# Mutations in a nanobody designed against an Amycolatopsis VOC family protein

The starting design was a nanobody (VHH) that could not be placed reliably on its target, a VOC family protein from Amycolatopsis. All structures and binding outcomes here were computed, and none was checked by experiment.

Target sequence: MARLRDVVFDCRHPASLARFRAAALDGYEVAPYDEEELDRLRSLGFSGPEDDPSVLVEAASGPRLFFNQDLTGDSVERLVALGARVLADPEGNEFCLVIP

Starting nanobody: QVQLVESGGGSVQAGGSLRLSCAASGTISSINIYGWFRQAPGKEREGVAALFTGNGNTYYADSVKGRFTVSLDNAKNTVYLQMNSLKPEDTALYYCAAMRIPTTRVTSPEFYDYWGQGTQVTVSA

Structure prediction before any mutation:
């Protein structure tokens, strides 16, 4: 039995898109950045949340939303090769569904 | 499903080296990230190193940078953790883990879908 756990969005600027989507969805918020998360970013070569190539938006219930920076679509291609389903919104923006 | 089996743990003196192996089997084409975690007695499990299968990029915790190296042998489907210049503080149970989601949140255990049983590393002064 499968359930939707994660949704991955391919986007140019994860931080700004994540804020926009979280504001539009009841109960969802951008996952907070504590010191451990900031250390992770610096260790990966990023200066802070605005540069984070993978921003998480989550709620108490429902799927986790990942906003991933991949302007070439390579991340989407890998997810499709691994069985993820590619969808598009009415304006053609693509995103992926990942089933556990 | 994916199965992960660690090996290569043991006891060494400080300054020594060990290489841990993690043999992956099953539906491994679904894996985007392999991670190594460790847990000392009475402490929380912490992320040590990670490898992104798509491009080979790596991550290391500050405590192990320059001493540990993670690598992947695609032909053998085996992830390695080369541990050099070992210190008593590196003593822990080491776990291999695998994640399907291509995220940079590689130190968060809750995003890893599959886990090995762990292999003990003990570093004596």
């Amino acid at each position: 039995m499968a359930r939707l756990r994660d949704v991955v969005f391919d986007c140019r600027h994860p931080a700004s898109l994540a804020r926009f989507r979280a504001a539009a969805l009841d109960g969802y918020e951008v996952a907070p950045y504590d010191e451990e998360e900031l250390d992770r970013l610096r260790s990966l070569g990023f200066s802070g949340p605005e540069d984070d190539p993978s921003v998480l938006v989550e709620a108490a219930s429902g799927p986790r939303l990942f906003f991933n920076q991949d302007l070439t679509g390579d991340s989407v291609e890998r997810l499709v090769a691994l069985g993820a389903r590619v969808l598009a919104d009415p304006e053609g923006n693509e995103f992926c569904l990942v089933i556990p | 499903q994916v199965q992960l089996v660690e090996s290569g743990g043991g006891s060494v003196q400080a300054g020594g080296s060990l290489r841990l192996s993690c043999a992956a089997s099953g539906t491994i084409s679904s894996i985007n990230i392999y991670g190594w975690f460790r847990q000392a007695p009475g402490k929380e499990r912490e992320g040590v190193a990670a490898l992104f299968t798509g491009n080979g990029n790596t991550y290391y915790a500050d405590s192990v940078k320059g001493r540990f190296t993670v690598s992947l042998d695609n032909a053998k489907n085996t992830v390695y953790l080369q541990m050099n210049s070992l210190k008593p503080e590196d003593t822990a149970l080491y776990y291999c883990a695998a994640m399907r989601i291509p995220t940079t949140r590689v130190t968060s255990p809750e995003f890893y879908d599959y886990w090995g049983q762990g292999t003990q590393v003990t570093v004596s002064a």

Residues are numbered sequentially along each chain, without an antibody numbering scheme. Every mutation was in the binder.

## S29F

S29F left predicted affinity about the same as in the starting design. A large aromatic side chain replaced a small polar one in CDR1, but the binding mode remained uncertain, so no contacts could be compared. The starting design stayed the current lead.

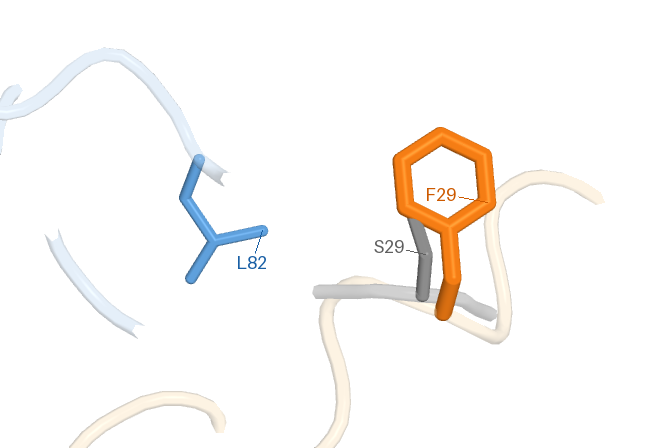
S29F near target L82, with the old side chain in gray, the new one in orange and the target in blue. Each close-up shows one of several predicted models, with close polar atoms joined by dashes; a bond that most other predictions lack is treated as absent in the text.

## T104D

The T104D variant underperformed the starting design in silico. It added a negative charge to CDR3, but with neither design reliably positioned, the loss could not be traced to a contact.

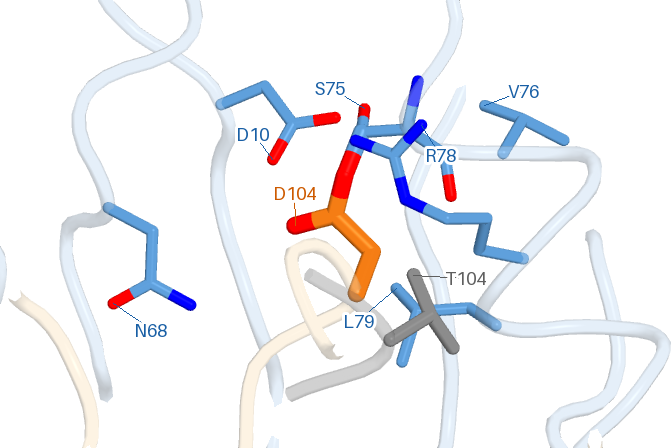
T104D with target D10, N68, R78 and L79, the old binder superimposed on the new pose.

## N32Q

Predicted affinity decreased with N32Q. Glutamine kept the amide at this CDR1 position and extended it by one carbon. The nanobody's placement was still unresolved, leaving the cause unclear.

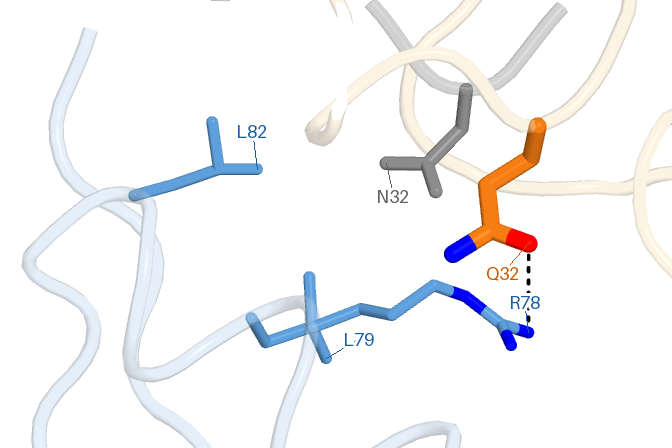
N32Q beside target R78, L79 and L82.

## P102Y

P102Y outperformed the starting design in silico and became the current lead. The nanobody now had a well-defined pose, in which Y102 of CDR3 lay against target P53 and S54 and made a backbone hydrogen bond to S54. Proline restricts the backbone and lacks an amide hydrogen, so the mutation may have both freed the loop to pair with the target strand and supplied a ring for packing.

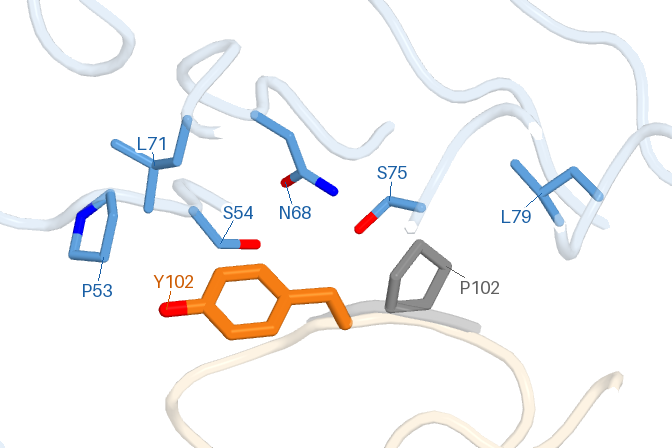
P102Y with target P53, S54 and N68.

## S30D

S30D performed about as well as the current lead in silico and was not kept. Serine and aspartate both touched target L82 from CDR1, and the added charge found no partner.

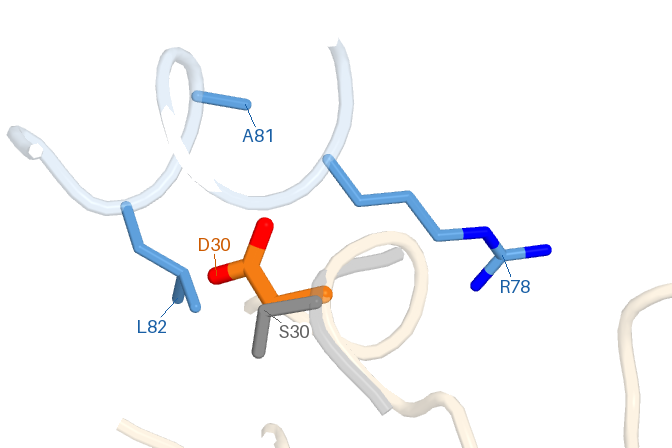
S30D near target R78, A81 and L82.

## T107L

With T107L, predicted affinity decreased. T107 in CDR3 had formed a hydrogen bond with target R40, which a leucine side chain cannot do, and the variant's placement became uncertain. That polar link to the target helix probably helped to position the loop.

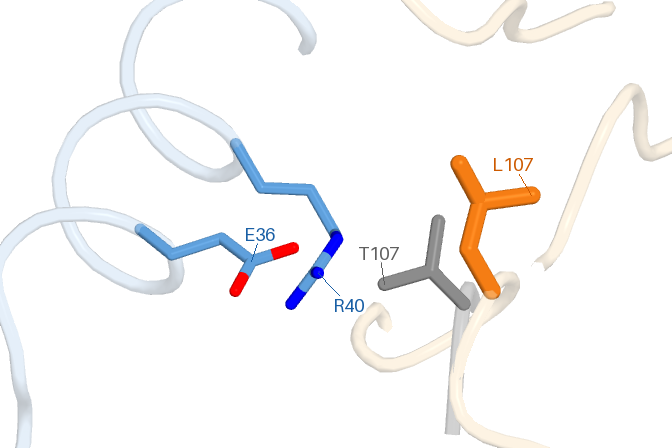
T107L beside target E36 and R40.

## R105Y

R105Y underperformed the current lead in silico. In CDR3, R105 had hydrogen-bonded to the backbone of target A31 and P32 and rested against target E37, forming a salt bridge. With tyrosine, no reliable pose remained. Arginine's charge and multiple donors apparently outweighed any repulsion from nearby target R40.

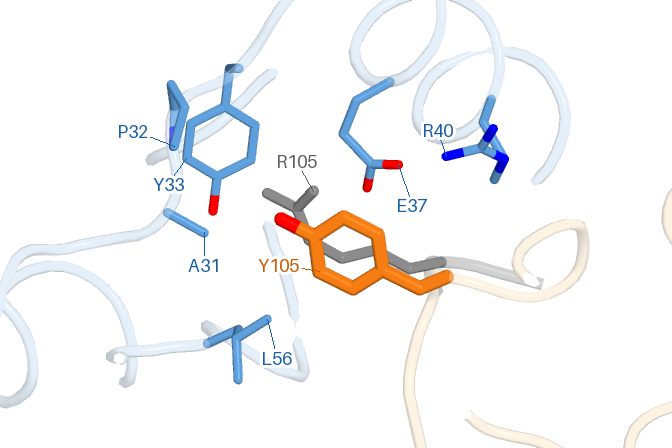
R105Y among target A31, P32, E37 and R40.

## F111L

Predicted affinity increased with F111L, which joined P102Y in the current lead. Leucine at this CDR3 position met the same target residues as phenylalanine: L56, R64 and F66. Elsewhere, binder I101 gained packing with target V8 and binder T104 with target D52, while binder R105 shifted its packing from target E37 to A31. The smaller hydrophobic side chain may have let the whole loop settle more closely.

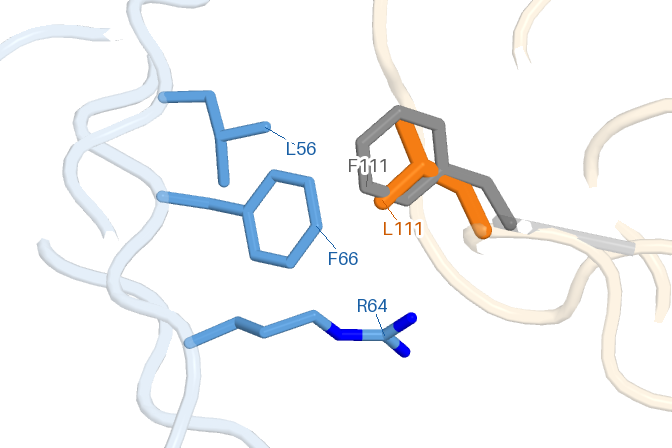
F111L against target L56, R64 and F66.

## S108R

The S108R variant outperformed the current lead in silico and replaced it. Serine in CDR3 had only grazed target E37, whereas the long, positively charged arginine reached target E58 and formed a salt bridge, a plausible source of the gain. Binder R105 also picked up contact with target Y33.

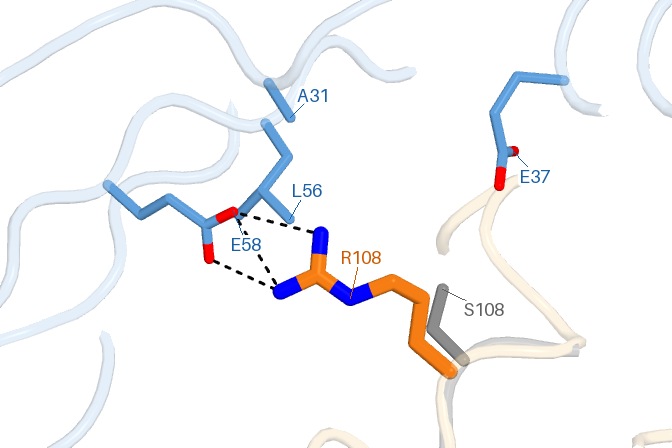
S108R with target E37, L56 and E58.

## I101W

I101W caused a large decrease in predicted affinity. I101 in CDR3 had sat against D6, V8, F66 and V98, a mostly hydrophobic patch on the target's strands. Tryptophan kept these contacts, reached target L79 and hydrogen-bonded to D6, but binder R100 lost its packing with target L82. The bulky ring may have strained the loop, although the contacts alone did not account for so large a loss.

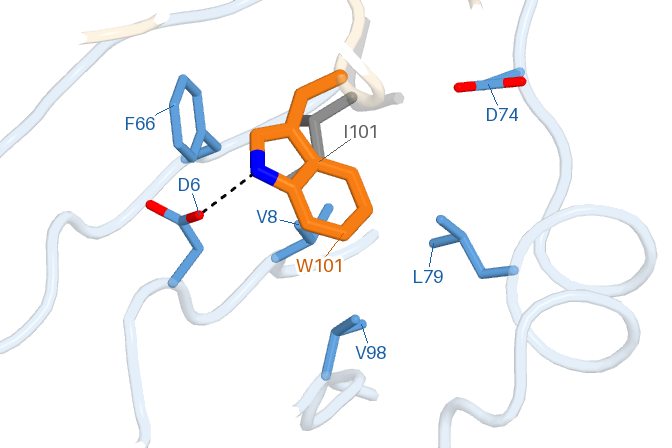
I101W among target D6, V8, F66, L79 and V98.

## I101R

The I101R variant underperformed in silico. Arginine formed a salt bridge with target D6 and still touched F66, but it gave up target V8 and V98 and brought a positive charge close to target R64. Binder N32 also lost its hydrogen bond to target R78, and binder R100 its contact with target L82. The new ion pair seemed a poor trade for the hydrophobic fit.

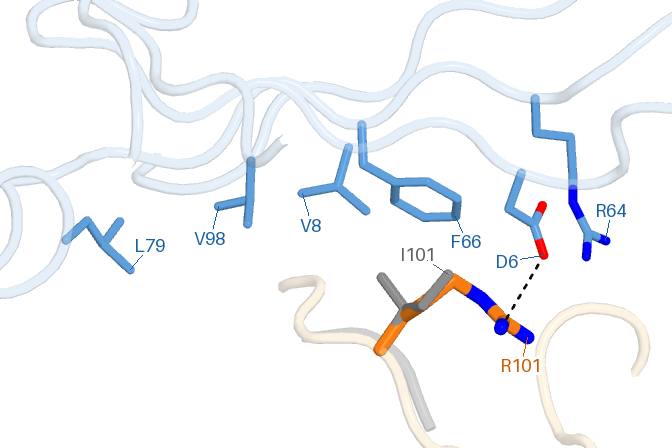
I101R with target D6, V8, R64 and F66.

## Y102I

Predicted affinity decreased sharply with Y102I. The backbone hydrogen bonds that this position now made to target S54 and N68 survived, but packing against target P53 and S54 disappeared, as did the contact of binder I101 with target V8. This suggested that the tyrosine side chain mattered in its own right, beyond the removal of proline.

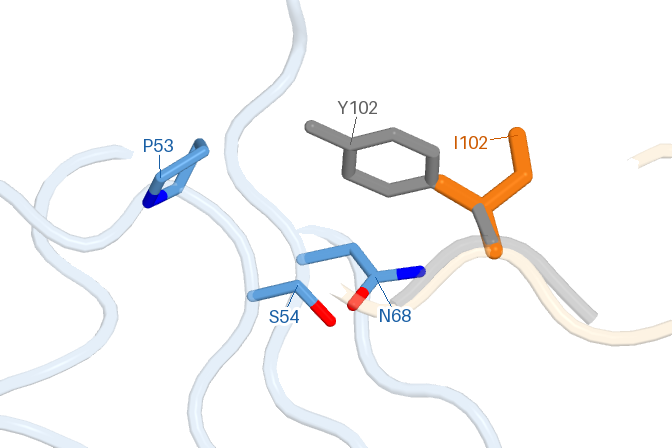
Y102I beside target P53, S54 and N68.

## T104K

T104K underperformed the current lead by a wide margin in silico. Threonine had nestled among target L41, L44, D52 and P53, with a hydrogen bond to D52 and a backbone hydrogen bond to target R40. The lysine variant could not be placed with confidence. Although its charge might have complemented D52, lysine was probably too long for the site.

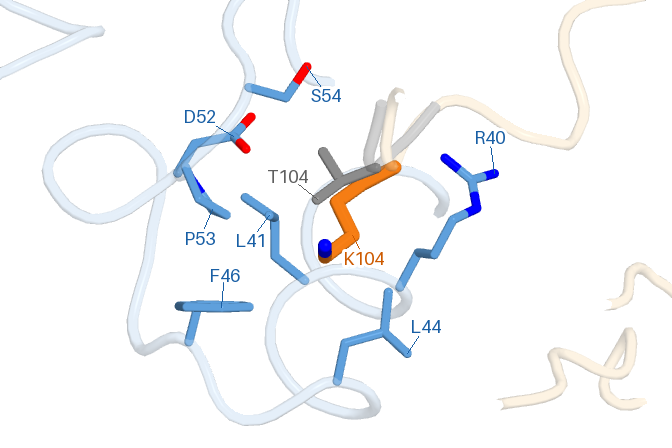
T104K among target R40, L41, L44, D52 and P53.

## S30T

S30T made little difference to predicted affinity and was not carried forward. Threonine, with its extra methyl group, touched target A81 as well as L82. Elsewhere, binder R105 lost contact with target Y33, and binder D113 was no longer close to the like charge of target D6. These small changes may have cancelled out.

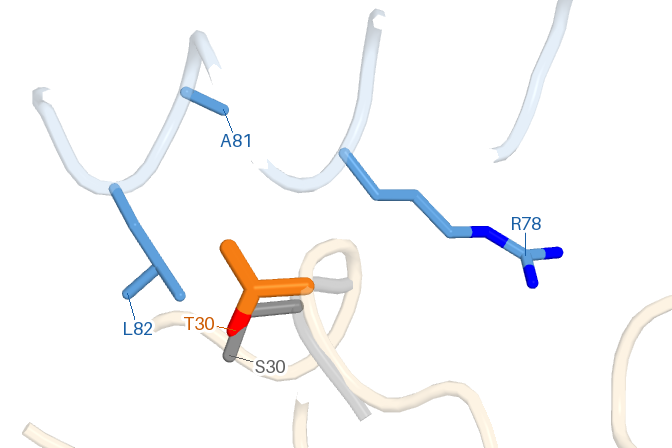
S30T near target R78, A81 and L82.

## I101Y

With I101Y, predicted affinity decreased. Tyrosine hydrogen-bonded to target D6 and stayed against D6, F66 and V98, but no longer met target V8. Binder Y102 also lost its backbone hydrogen bond to target N68, hinting that the larger residue had disturbed its neighbour.

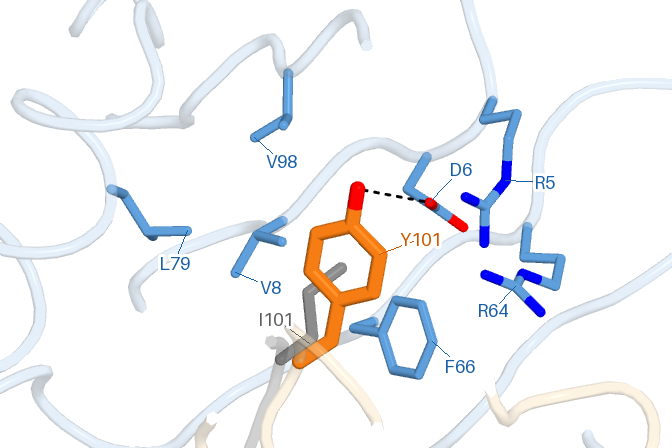
I101Y with target D6, V8, F66 and V98.

## I101S

I101S underperformed the current lead in silico. Serine made a hydrogen bond to target D6 but retained packing only with target F66, and the backbone bond from binder Y102 to target N68 was again lost. Every replacement for I101 had gained a polar interaction with D6 and still fared worse, suggesting that a medium-sized aliphatic shape mattered more.

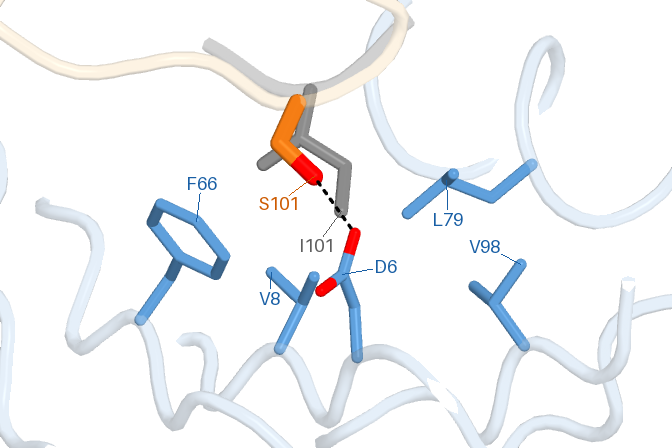
I101S beside target D6, V8, F66 and V98.

## M99A

M99A increased predicted affinity and was added to the current lead. Neither methionine nor alanine made a consistent target contact from this position at the base of CDR3, so the effect was presumably indirect. Binder S29 gained a backbone hydrogen bond to target R78, while binder R105 lost contact with target Y33. Removing bulk may have allowed the neighbouring loops to adjust.

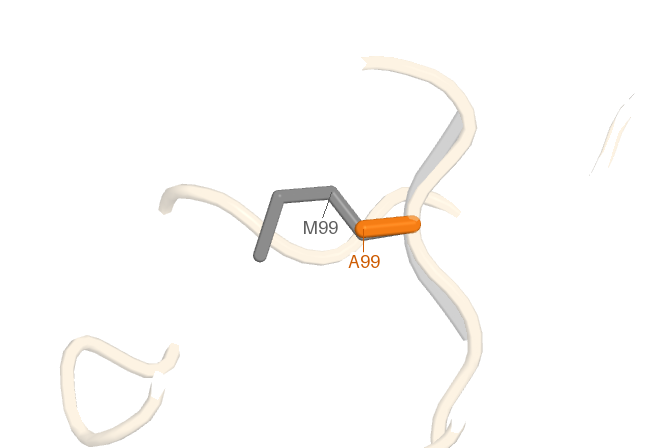
M99A, with no target residue close enough to be drawn.

## Y102W

The Y102W variant underperformed the current lead in silico. Tryptophan reproduced tyrosine's packing with target P53 and S54 and its backbone hydrogen bonds to target S54 and N68, so the local contacts did not explain the result. In CDR2, binder N57 lost its hydrogen bond to the backbone of target L44, perhaps because the larger ring shifted the nanobody.

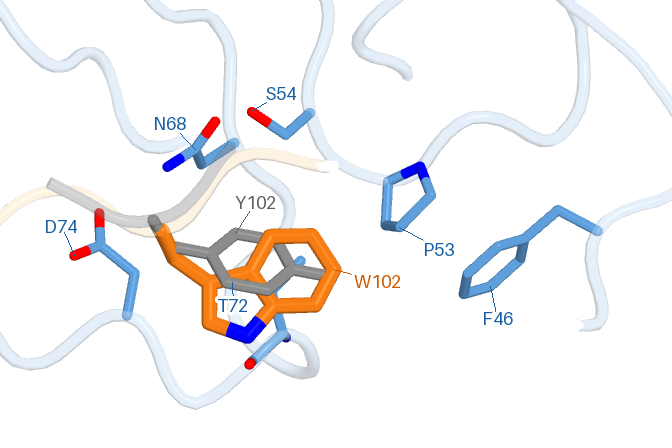
Y102W with target F46, P53, S54 and N68.

## M99A+P102Y+S108R+F111L

The best design overall carried M99A+P102Y+S108R+F111L. It far outperformed the starting design in silico and had a confidently predicted interface.

Final nanobody: QVQLVESGGGSVQAGGSLRLSCAASGTISSINIYGWFRQAPGKEREGVAALFTGNGNTYYADSVKGRFTVSLDNAKNTVYLQMNSLKPEDTALYYCAAARIYTTRVTRPELYDYWGQGTQVTVSA

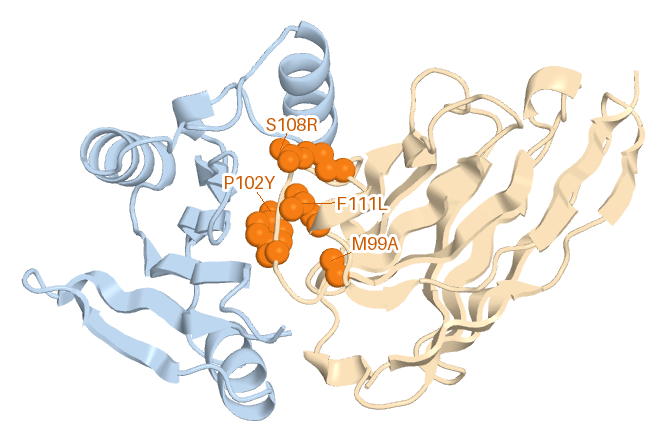
The final complex, with the target in pale blue, the binder in pale orange and the mutated side chains as orange spheres.

## What the predictions favored against this target

The predictions favored an interface carried mainly by CDR3, with closely fitted residues at its centre. Binder position 101 did best with isoleucine on the target patch of V8, F66 and V98. Position 102 did best with tyrosine, which covered target P53 and S54 while its backbone bonded to S54 and N68. At 104, a compact threonine combined packing against target L41 and L44 with a hydrogen bond to target D52.

Around this core, the models favored arginines at binder positions 105 and 108, paired with target E37 and E58, and threonine over leucine at 107. Smaller side chains helped at 111, where leucine lay against target R64 and F66, and at 99, where alanine had no steady target contact. Binder D113 added a salt bridge to target R5, CDR2 met target R40 and L44, and CDR1 met target R78 and L82, with binder position 30 tolerating serine, threonine or aspartate.

The changes to avoid, by these predictions, were aromatic, charged or small polar residues at binder position 101, proline, isoleucine or tryptophan at 102, a charge at 104, and removal of the polar contacts at 105 and 107. An added hydrogen bond or salt bridge did not raise predicted affinity when it came at the cost of a side chain that already fitted.